# Varying a nanobody against pyocin activator protein PrtN

The target was pyocin activator protein PrtN: MSNTFAMLLAKHKATSLSLTEVREGYFPHLKTDKSLRALITKGEIKLPTFKAHPSRVAPLRVRVEDLATYLDTQAQTAA

The starting nanobody, numbered sequentially along its chain, was: QVQLQESGGGLVQPGGSLRLSCAASGTGSFFLGAGWYRQAPGKERELVASINILGVADYAESVEGRFTISRDNVKNTLYLQMNSLKPEDTAMYYCRDFVDKSWGQGTQVTVSS

Folding the sequences together gives this model.
Amino acid sequence: MSNTFAMLLAKHKATSLSLTEVREGYFPHLKTDKSLRALITKGEIKLPTFKAHPSRVAPLRVRVEDLATYLDTQAQTAA
Amino acid sequence: QVQLQESGGGLVQPGGSLRLSCAASGTGSFFLGAGWYRQAPGKERELVASINILGVADYAESVEGRFTISRDNVKNTLYLQMNSLKPEDTAMYYCRDFVDKSWGQGTQVTVSS
């Protein structure tokens, strides 16, 4: 259904991405993962994250479906 | 793996214009986020223009108002229109696919009187 979700799946060939992959691909103006994480924590970037393993130190990941939803929402408000 | 080929560089006088092209081919060759970088001799590569999946462009301050990035989704081609060229714009220009992190071989732009 979502063109954005289908395009992201075809391009990344994965159903989730690391926070680094999200930053480099979609927020290239942010130079550190810490910057992206801070904006997500503040709610300025409304992008759900998860850990693949329940560990305090496990890295954050983003589901491609949630990234697609975020990008589609931004497209509607950018018009 | 995406393969990128830049073209359109050349020698031009100050105030002139050039249009760079970056053709993408190979598996996953369509652009979502992409940009143009340049590298002058002895300097690091710098991002001069980017376009995101939404089609929103962003520019380095040094080129804003003079350069325009665009994307053709049918041809899988990224463009950089460069107007009002200055000698400071002399550099090797590279395109990049931000998702695949591919680089092209570059195209030389030389601005001199």

All structures and effects on binding described here were predicted computationally, not measured.

## 1. G28D/I53S

G28D/I53S yielded a binder predicted to grip PrtN less firmly than the starting design, which served as the reference. In the binder, the backbone of CDR1 Gly28 had hydrogen-bonded to target Lys11, and CDR2 Ile53 had rested against target Leu71. The variant could not be placed reliably, and neither change could be blamed individually.

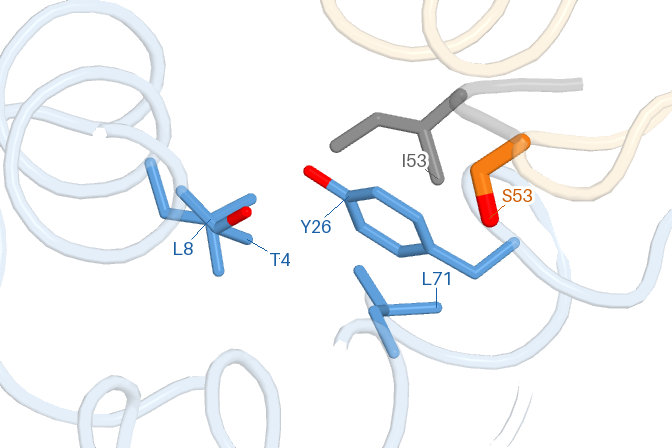
I53S beside target Thr4, Leu8, Tyr26 and Leu71, with the old side chain gray, the new one orange and target residues blue. These views use one predicted model apiece and draw its polar contacts as dashes; the discussion ignores those that don't recur across predictions.

## 2. G33N

Predicted engagement waned with G33N. This CDR1 glycine had only grazed target Gly25, and with asparagine no convincing binding mode emerged. A larger, polar residue may have been hard to accommodate so near the target backbone.

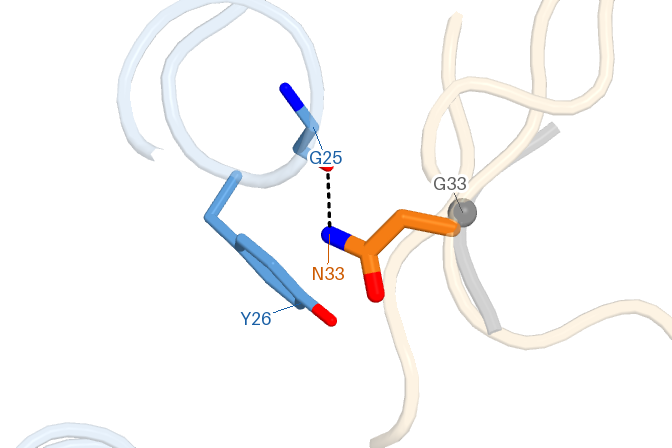
G33N with target Gly25 and Tyr26.

## 3. G28E

With G28E, the binder was expected to bind about as strongly as the reference, which was retained. Glutamate kept the backbone hydrogen bond to target Lys11. That bond needs no particular side chain, which probably explains the tolerance.

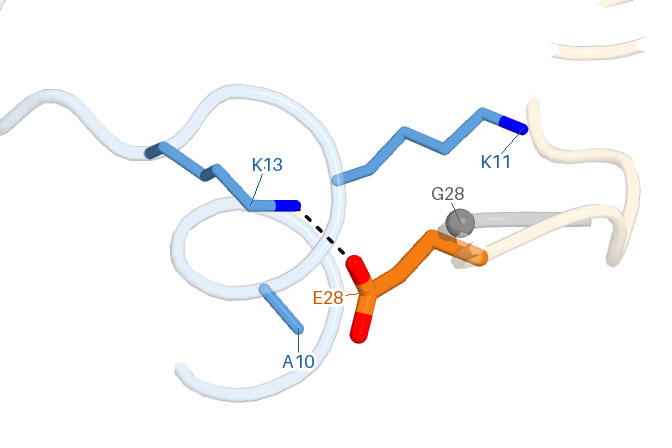
G28E near target Ala10, Lys11 and Lys13.

## 4. F30S/F98W

Once F30S/F98W was made, the binder was predicted to bind worse. Its Phe30 had lain against target Ala10 and Lys11, with a backbone hydrogen bond to the latter, while CDR3 Phe98 had covered target Gly25 and Pro28. No dependable complex emerged to show whether removing one ring or enlarging the other was responsible.

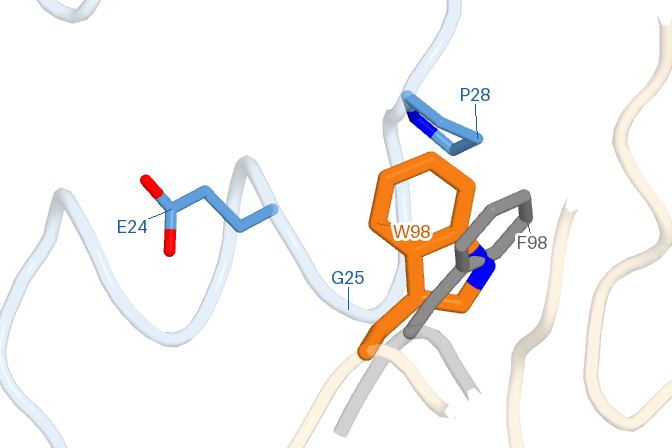
F98W with target Glu24, Gly25 and Pro28.

## 5. L32G/F98Y

Computed binding by L32G/F98Y trailed that of the reference. Binder Leu32 had contacted target Met7 and Lys11. Glycine removed that nonpolar side chain, while tyrosine added a hydroxyl to the ring facing target Gly25 and Pro28. Either could have hurt, and the variant's placement was uncertain.

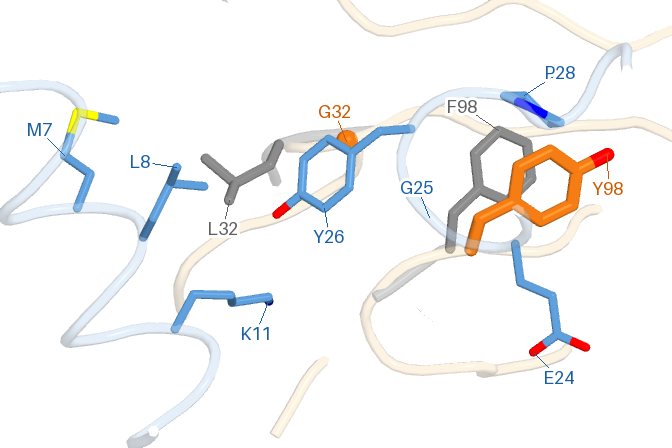
L32G/F98Y among target Met7, Leu8, Lys11, Glu24, Gly25, Tyr26 and Pro28.

## 6. L54P/K101L

L54P/K101L gave a weaker modelled grip. Binder Leu54 had leaned on target Gln74 and Ala75, and binder Lys101 had formed a salt bridge with target Glu24. Leucine cannot pair with that charge, and proline may have distorted CDR2, but without a trustworthy complex the cause remained conjecture.

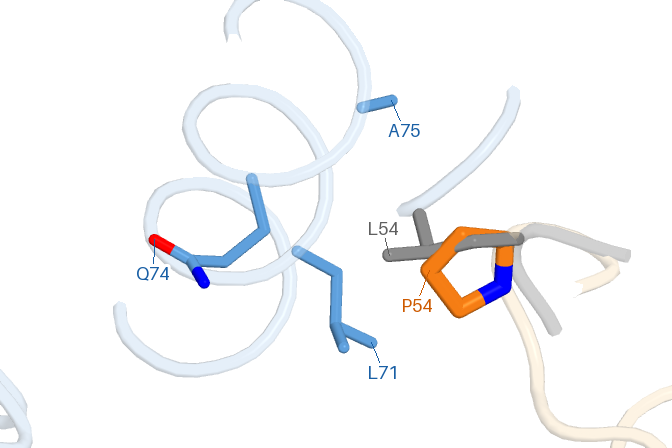
L54P laid onto the earlier design's pose, with target Leu71, Gln74 and Ala75.

## 7. F30W/V99R

Engagement by F30W/V99R was predicted to decline, and its orientation on PrtN was unresolved. Binder Phe30 and Val99 had both touched target Lys11, with the valine also meeting target His12. Arginine's positive charge beside that lysine was a plausible liability, as was the bulkier ring at position 30.

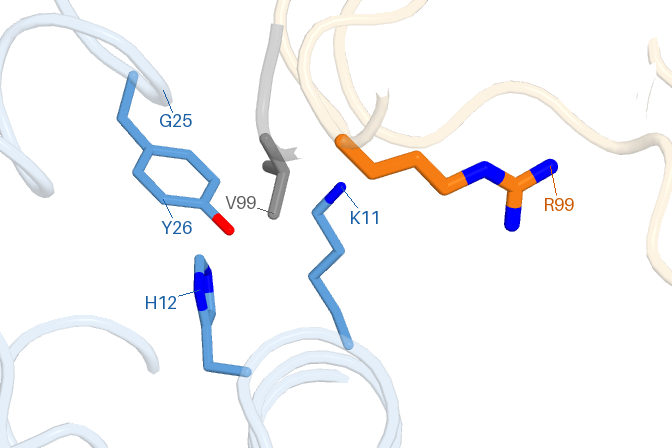
V99R with target Lys11, His12, Gly25 and Tyr26.

## 8. L32Y

Carrying L32Y, the binder was expected to bind about as strongly, and the change was not kept. Tyrosine met target Met7 and Lys11 as leucine had. Elsewhere, binder Phe30 lost its hold on target Lys11, binder Leu47 reached target His29, and CDR2 rearranged its contacts. These gains and losses may have cancelled.

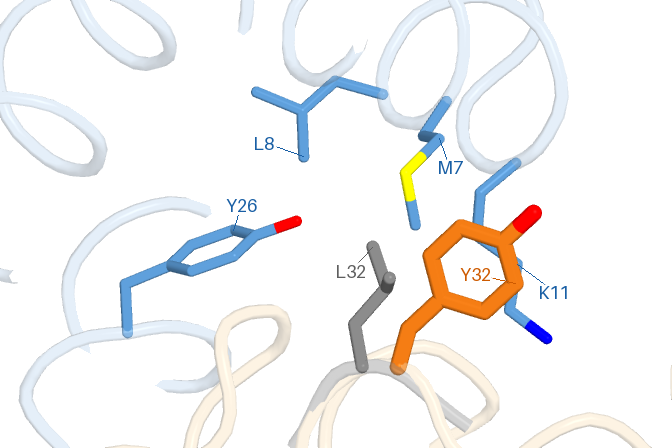
L32Y beside target Met7, Leu8, Lys11 and Tyr26.

## 9. L32I/I53V

With L32I/I53V, the binder was predicted to bind better, and it became the reference. Residue 32 traded target Met7 for Leu8 while staying on Lys11, and residue 53 moved from target Leu71 to Met7. Binder Leu54 took over target Leu71 and left Gln74. The reshuffled nonpolar side chains perhaps fitted these helices more closely, though neither change was tested alone.

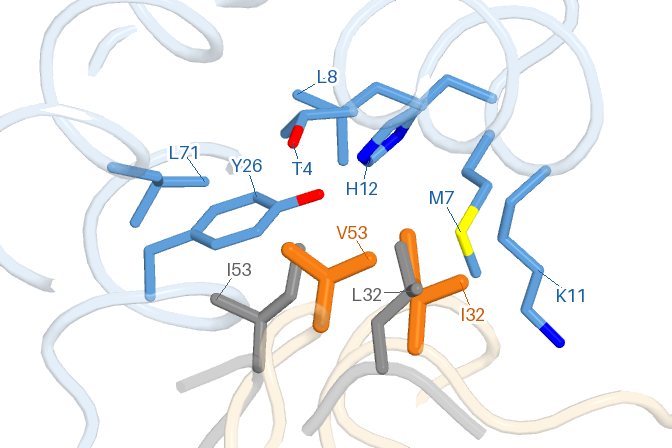
L32I/I53V among target Thr4, Met7, Leu8, Lys11, His12, Tyr26 and Leu71.

## 10. L54H

Predicted binding by L54H far surpassed that of the reference, and the change was carried forward. Leucine had by now been touching target Leu71, Asp72 and Ala75. Histidine preserved those contacts and added hydrogen bonds to target Thr4 and Asp72, while binder Val56 reached target Ala78. The imidazole probably suited this mixed surface because it offered both a flat face for packing and nitrogens for the nearby polar groups.

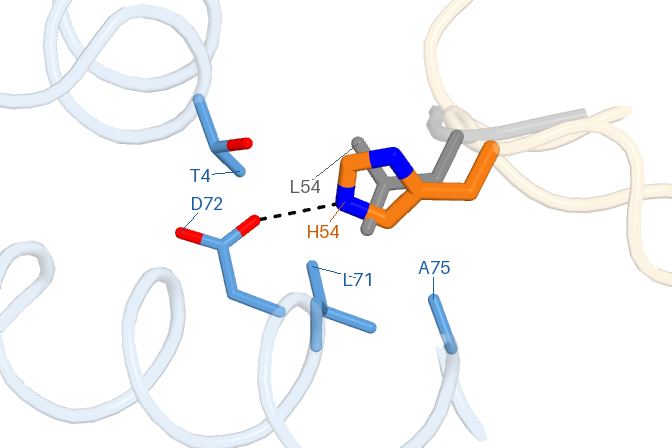
L54H with target Thr4, Leu71, Asp72 and Ala75.

## 11. G28D/G33N

G28D/G33N yielded a binder modelled to grip far less firmly. Its Asp28 kept the backbone bond to target Lys11 and gained a salt bridge with target Lys13. Its Asn33, where glycine had made no consistent contact, bonded to the backbone of target Gly25 and touched Tyr26. Although binder Val56 left target Ala78, contacts were mostly gained and did not explain the drop. G33N was the likelier cause, having already hurt on its own.

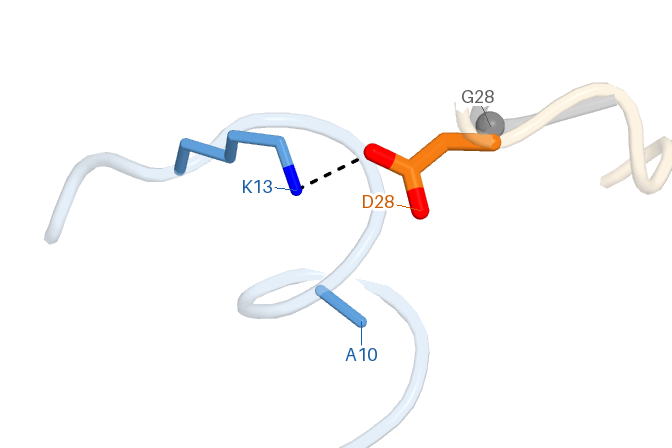
G28D near target Ala10 and Lys13.

## 12. F30D/H54F

Computed engagement fell sharply with F30D/H54F, and no credible complex was obtained. Aspartate removed the ring that had covered target Ala10 and Lys11. Phenylalanine kept a ring at position 54 but lacked the nitrogens to bond with target Thr4 and Asp72. Both losses may have contributed.

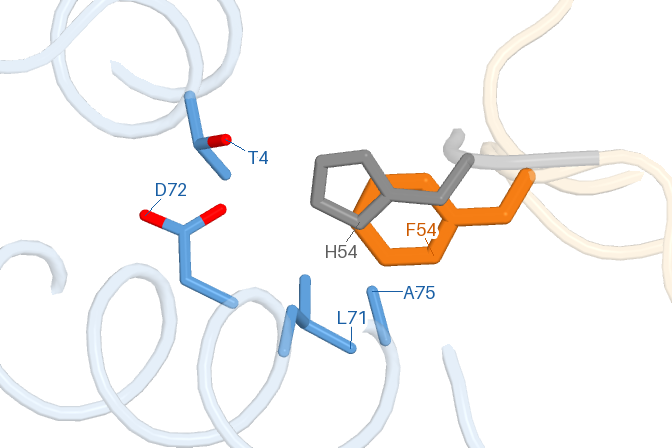
H54F with target Thr4, Leu71, Asp72 and Ala75.

## 13. F30W/V99F

Changed by F30W/V99F, the binder was expected to bind far less strongly. Its Trp30 merely brushed target Met7 and Lys11, giving up phenylalanine's packing and backbone bond. Its Phe99 extended beyond valine's contacts to target Gly25 and Tyr26, while its His54 no longer packed against target Asp72. The two larger side chains may have prevented the loops from seating together.

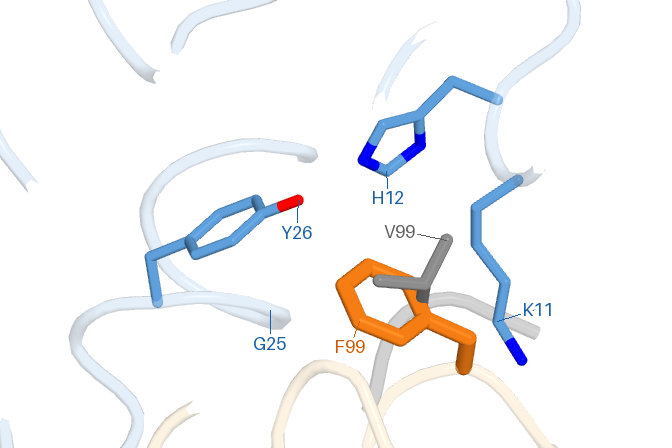
V99F beside target Lys11, His12, Gly25 and Tyr26.

## 14. F98G

When F98G was made, predicted binding was far worse. The ring had lain over target Gly25 and Pro28, whereas glycine scarcely reached target Glu24 and Gly25. Glycine and proline offer good surfaces for an aromatic face, and this single change suggested that covering them mattered, although added CDR3 flexibility could also have contributed.

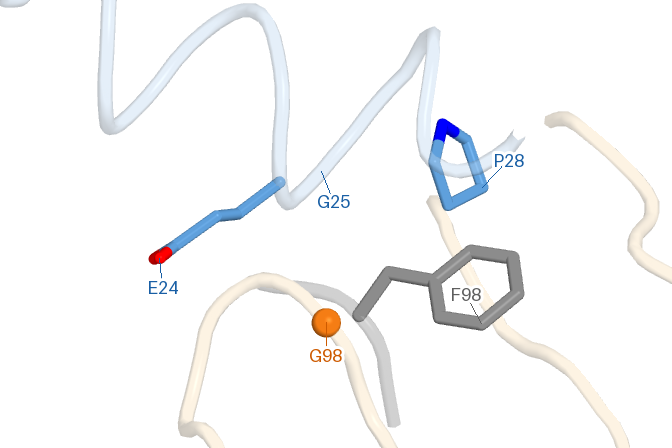
F98G with target Glu24, Gly25 and Pro28.

## 15. N52E/D100N

Modelled binding by N52E/D100N lagged far behind the reference. Residue 52 went from skimming target Gln74 to skimming Ala75, and residue 100 turned a marginal contact with target Lys11 into a hydrogen bond. Binder Gly28 and Phe30 lost their backbone bonds to that lysine as Ser29 gained one, and Phe30 left target Ala10. Removing a negative charge near the lysine may have unsettled this arrangement, though N52E could not be excluded.

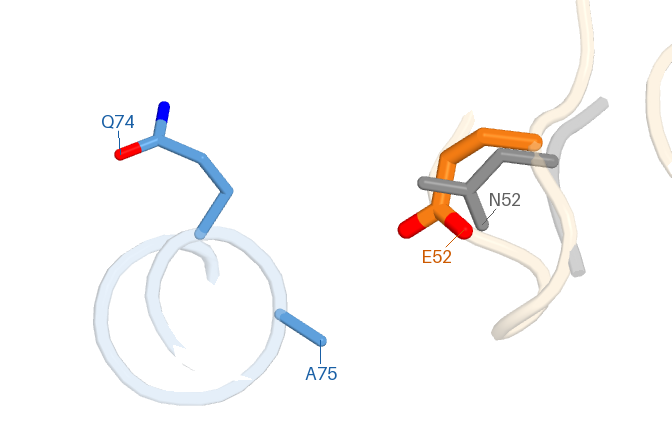
N52E near target Gln74 and Ala75.

## 16. S29A/V99I

S29A/V99I produced a firmer predicted grip and became the reference. Binder Ser29 had hardly met target Lys11, and alanine made no lasting contact. Binder Ile99 retained valine's contacts with target Lys11 and His12 and also reached Gly25 and Tyr26. One extra carbon filling that space was an attractive explanation, but alanine could have helped through the shape of CDR1.

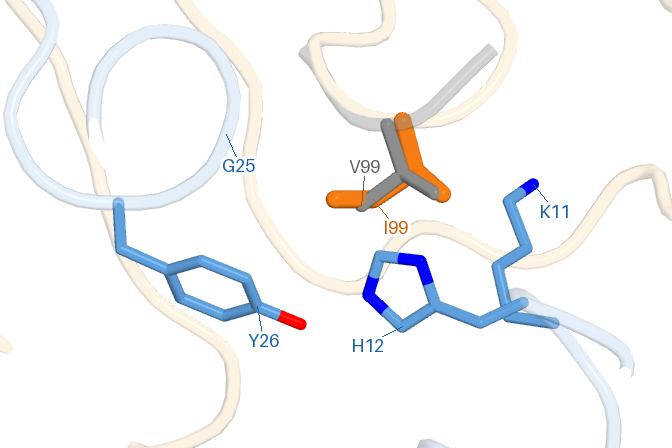
V99I with target Lys11, His12, Gly25 and Tyr26.

## 17. H54L/I99V

Predicted engagement weakened with H54L/I99V, which restored two starting residues. Binder Leu54 still touched target Leu71, Asp72 and Ala75, but the hydrogen bonds to Thr4 and Asp72 disappeared. Binder Val99 fell short of target Gly25 and Tyr26. This fitted the earlier interpretations without separating the two effects.

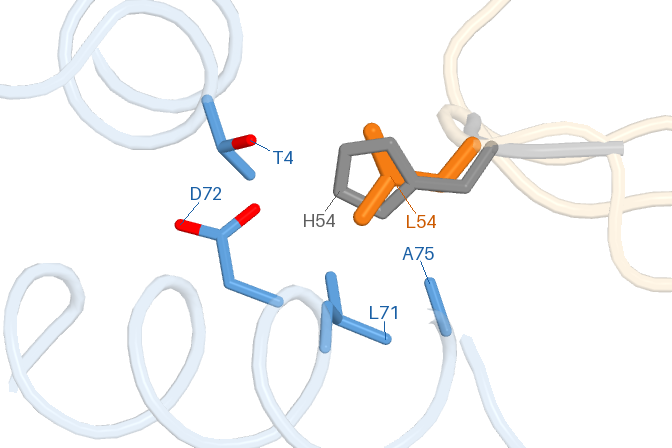
H54L beside target Thr4, Leu71, Asp72 and Ala75.

## 18. D97P/I99L

With D97P/I99L, the binder was expected to bind much less strongly, and it could not be positioned with confidence. Proline removed the carboxylate that had paired with target Lys11 and constrained the CDR3 backbone. Leucine altered the branching of the side chain between target Lys11, His12, Gly25 and Tyr26. Their separate costs were unknown.

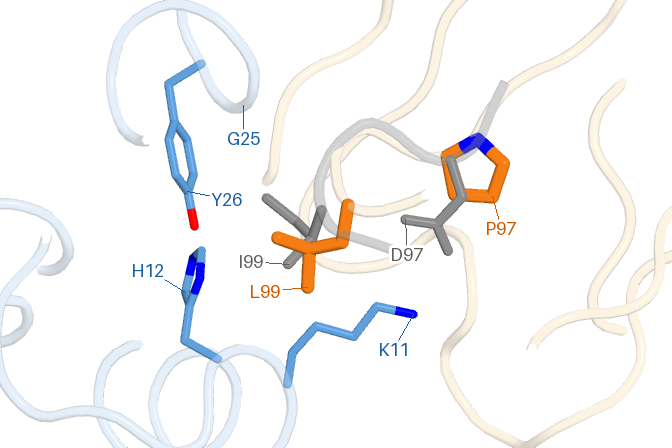
D97P/I99L laid onto the earlier design's pose, with target Lys11, His12, Gly25 and Tyr26.

## The final design and what PrtN favored

The best design was variant 16, carrying S29A/L32I/I53V/L54H/V99I. Its interface was modelled confidently, and it was predicted to bind far better than the start.

Its sequence was: QVQLQESGGGLVQPGGSLRLSCAASGTGAFFIGAGWYRQAPGKERELVASINVHGVADYAESVEGRFTISRDNVKNTLYLQMNSLKPEDTAMYYCRDFIDKSWGQGTQVTVSS

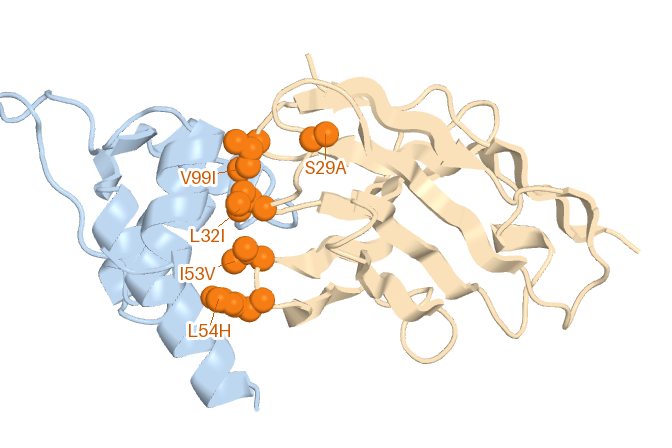
The whole final complex, with the target pale blue, the binder pale orange and side chains that differ from the start as orange spheres.

The predictions favored a binder that surrounded target Lys11, with backbone hydrogen bonds from Gly28 and Phe30, a negative charge from Asp97, and nonpolar packing from Phe30, Ile32 and Ile99. Modest branched side chains suited the neighboring surface: Ile32 and Val53 around target Met7 and Leu8, and Ile99 reaching target Tyr26. All three arrived in paired changes, so their individual worth stayed uncertain.

The clearest preferences were for histidine at binder position 54, combining packing with hydrogen bonds to target Thr4 and Asp72, and for keeping the Phe98 ring over target Gly25 and Pro28. Around these, binder Lys101 paired with target Glu24, binder Asn52 bonded to target Gln74, and framework Leu47 lay against target Pro28 and His29.

The predictions argued against asparagine at binder position 33 and against stripping the side chain from 98. Less directly, paired changes disfavored replacing Phe30, putting arginine or phenylalanine at 99, introducing proline at 54 or 97, and removing the charges at 97, 100 or 101. Extra contacts alone did not ensure better predicted binding.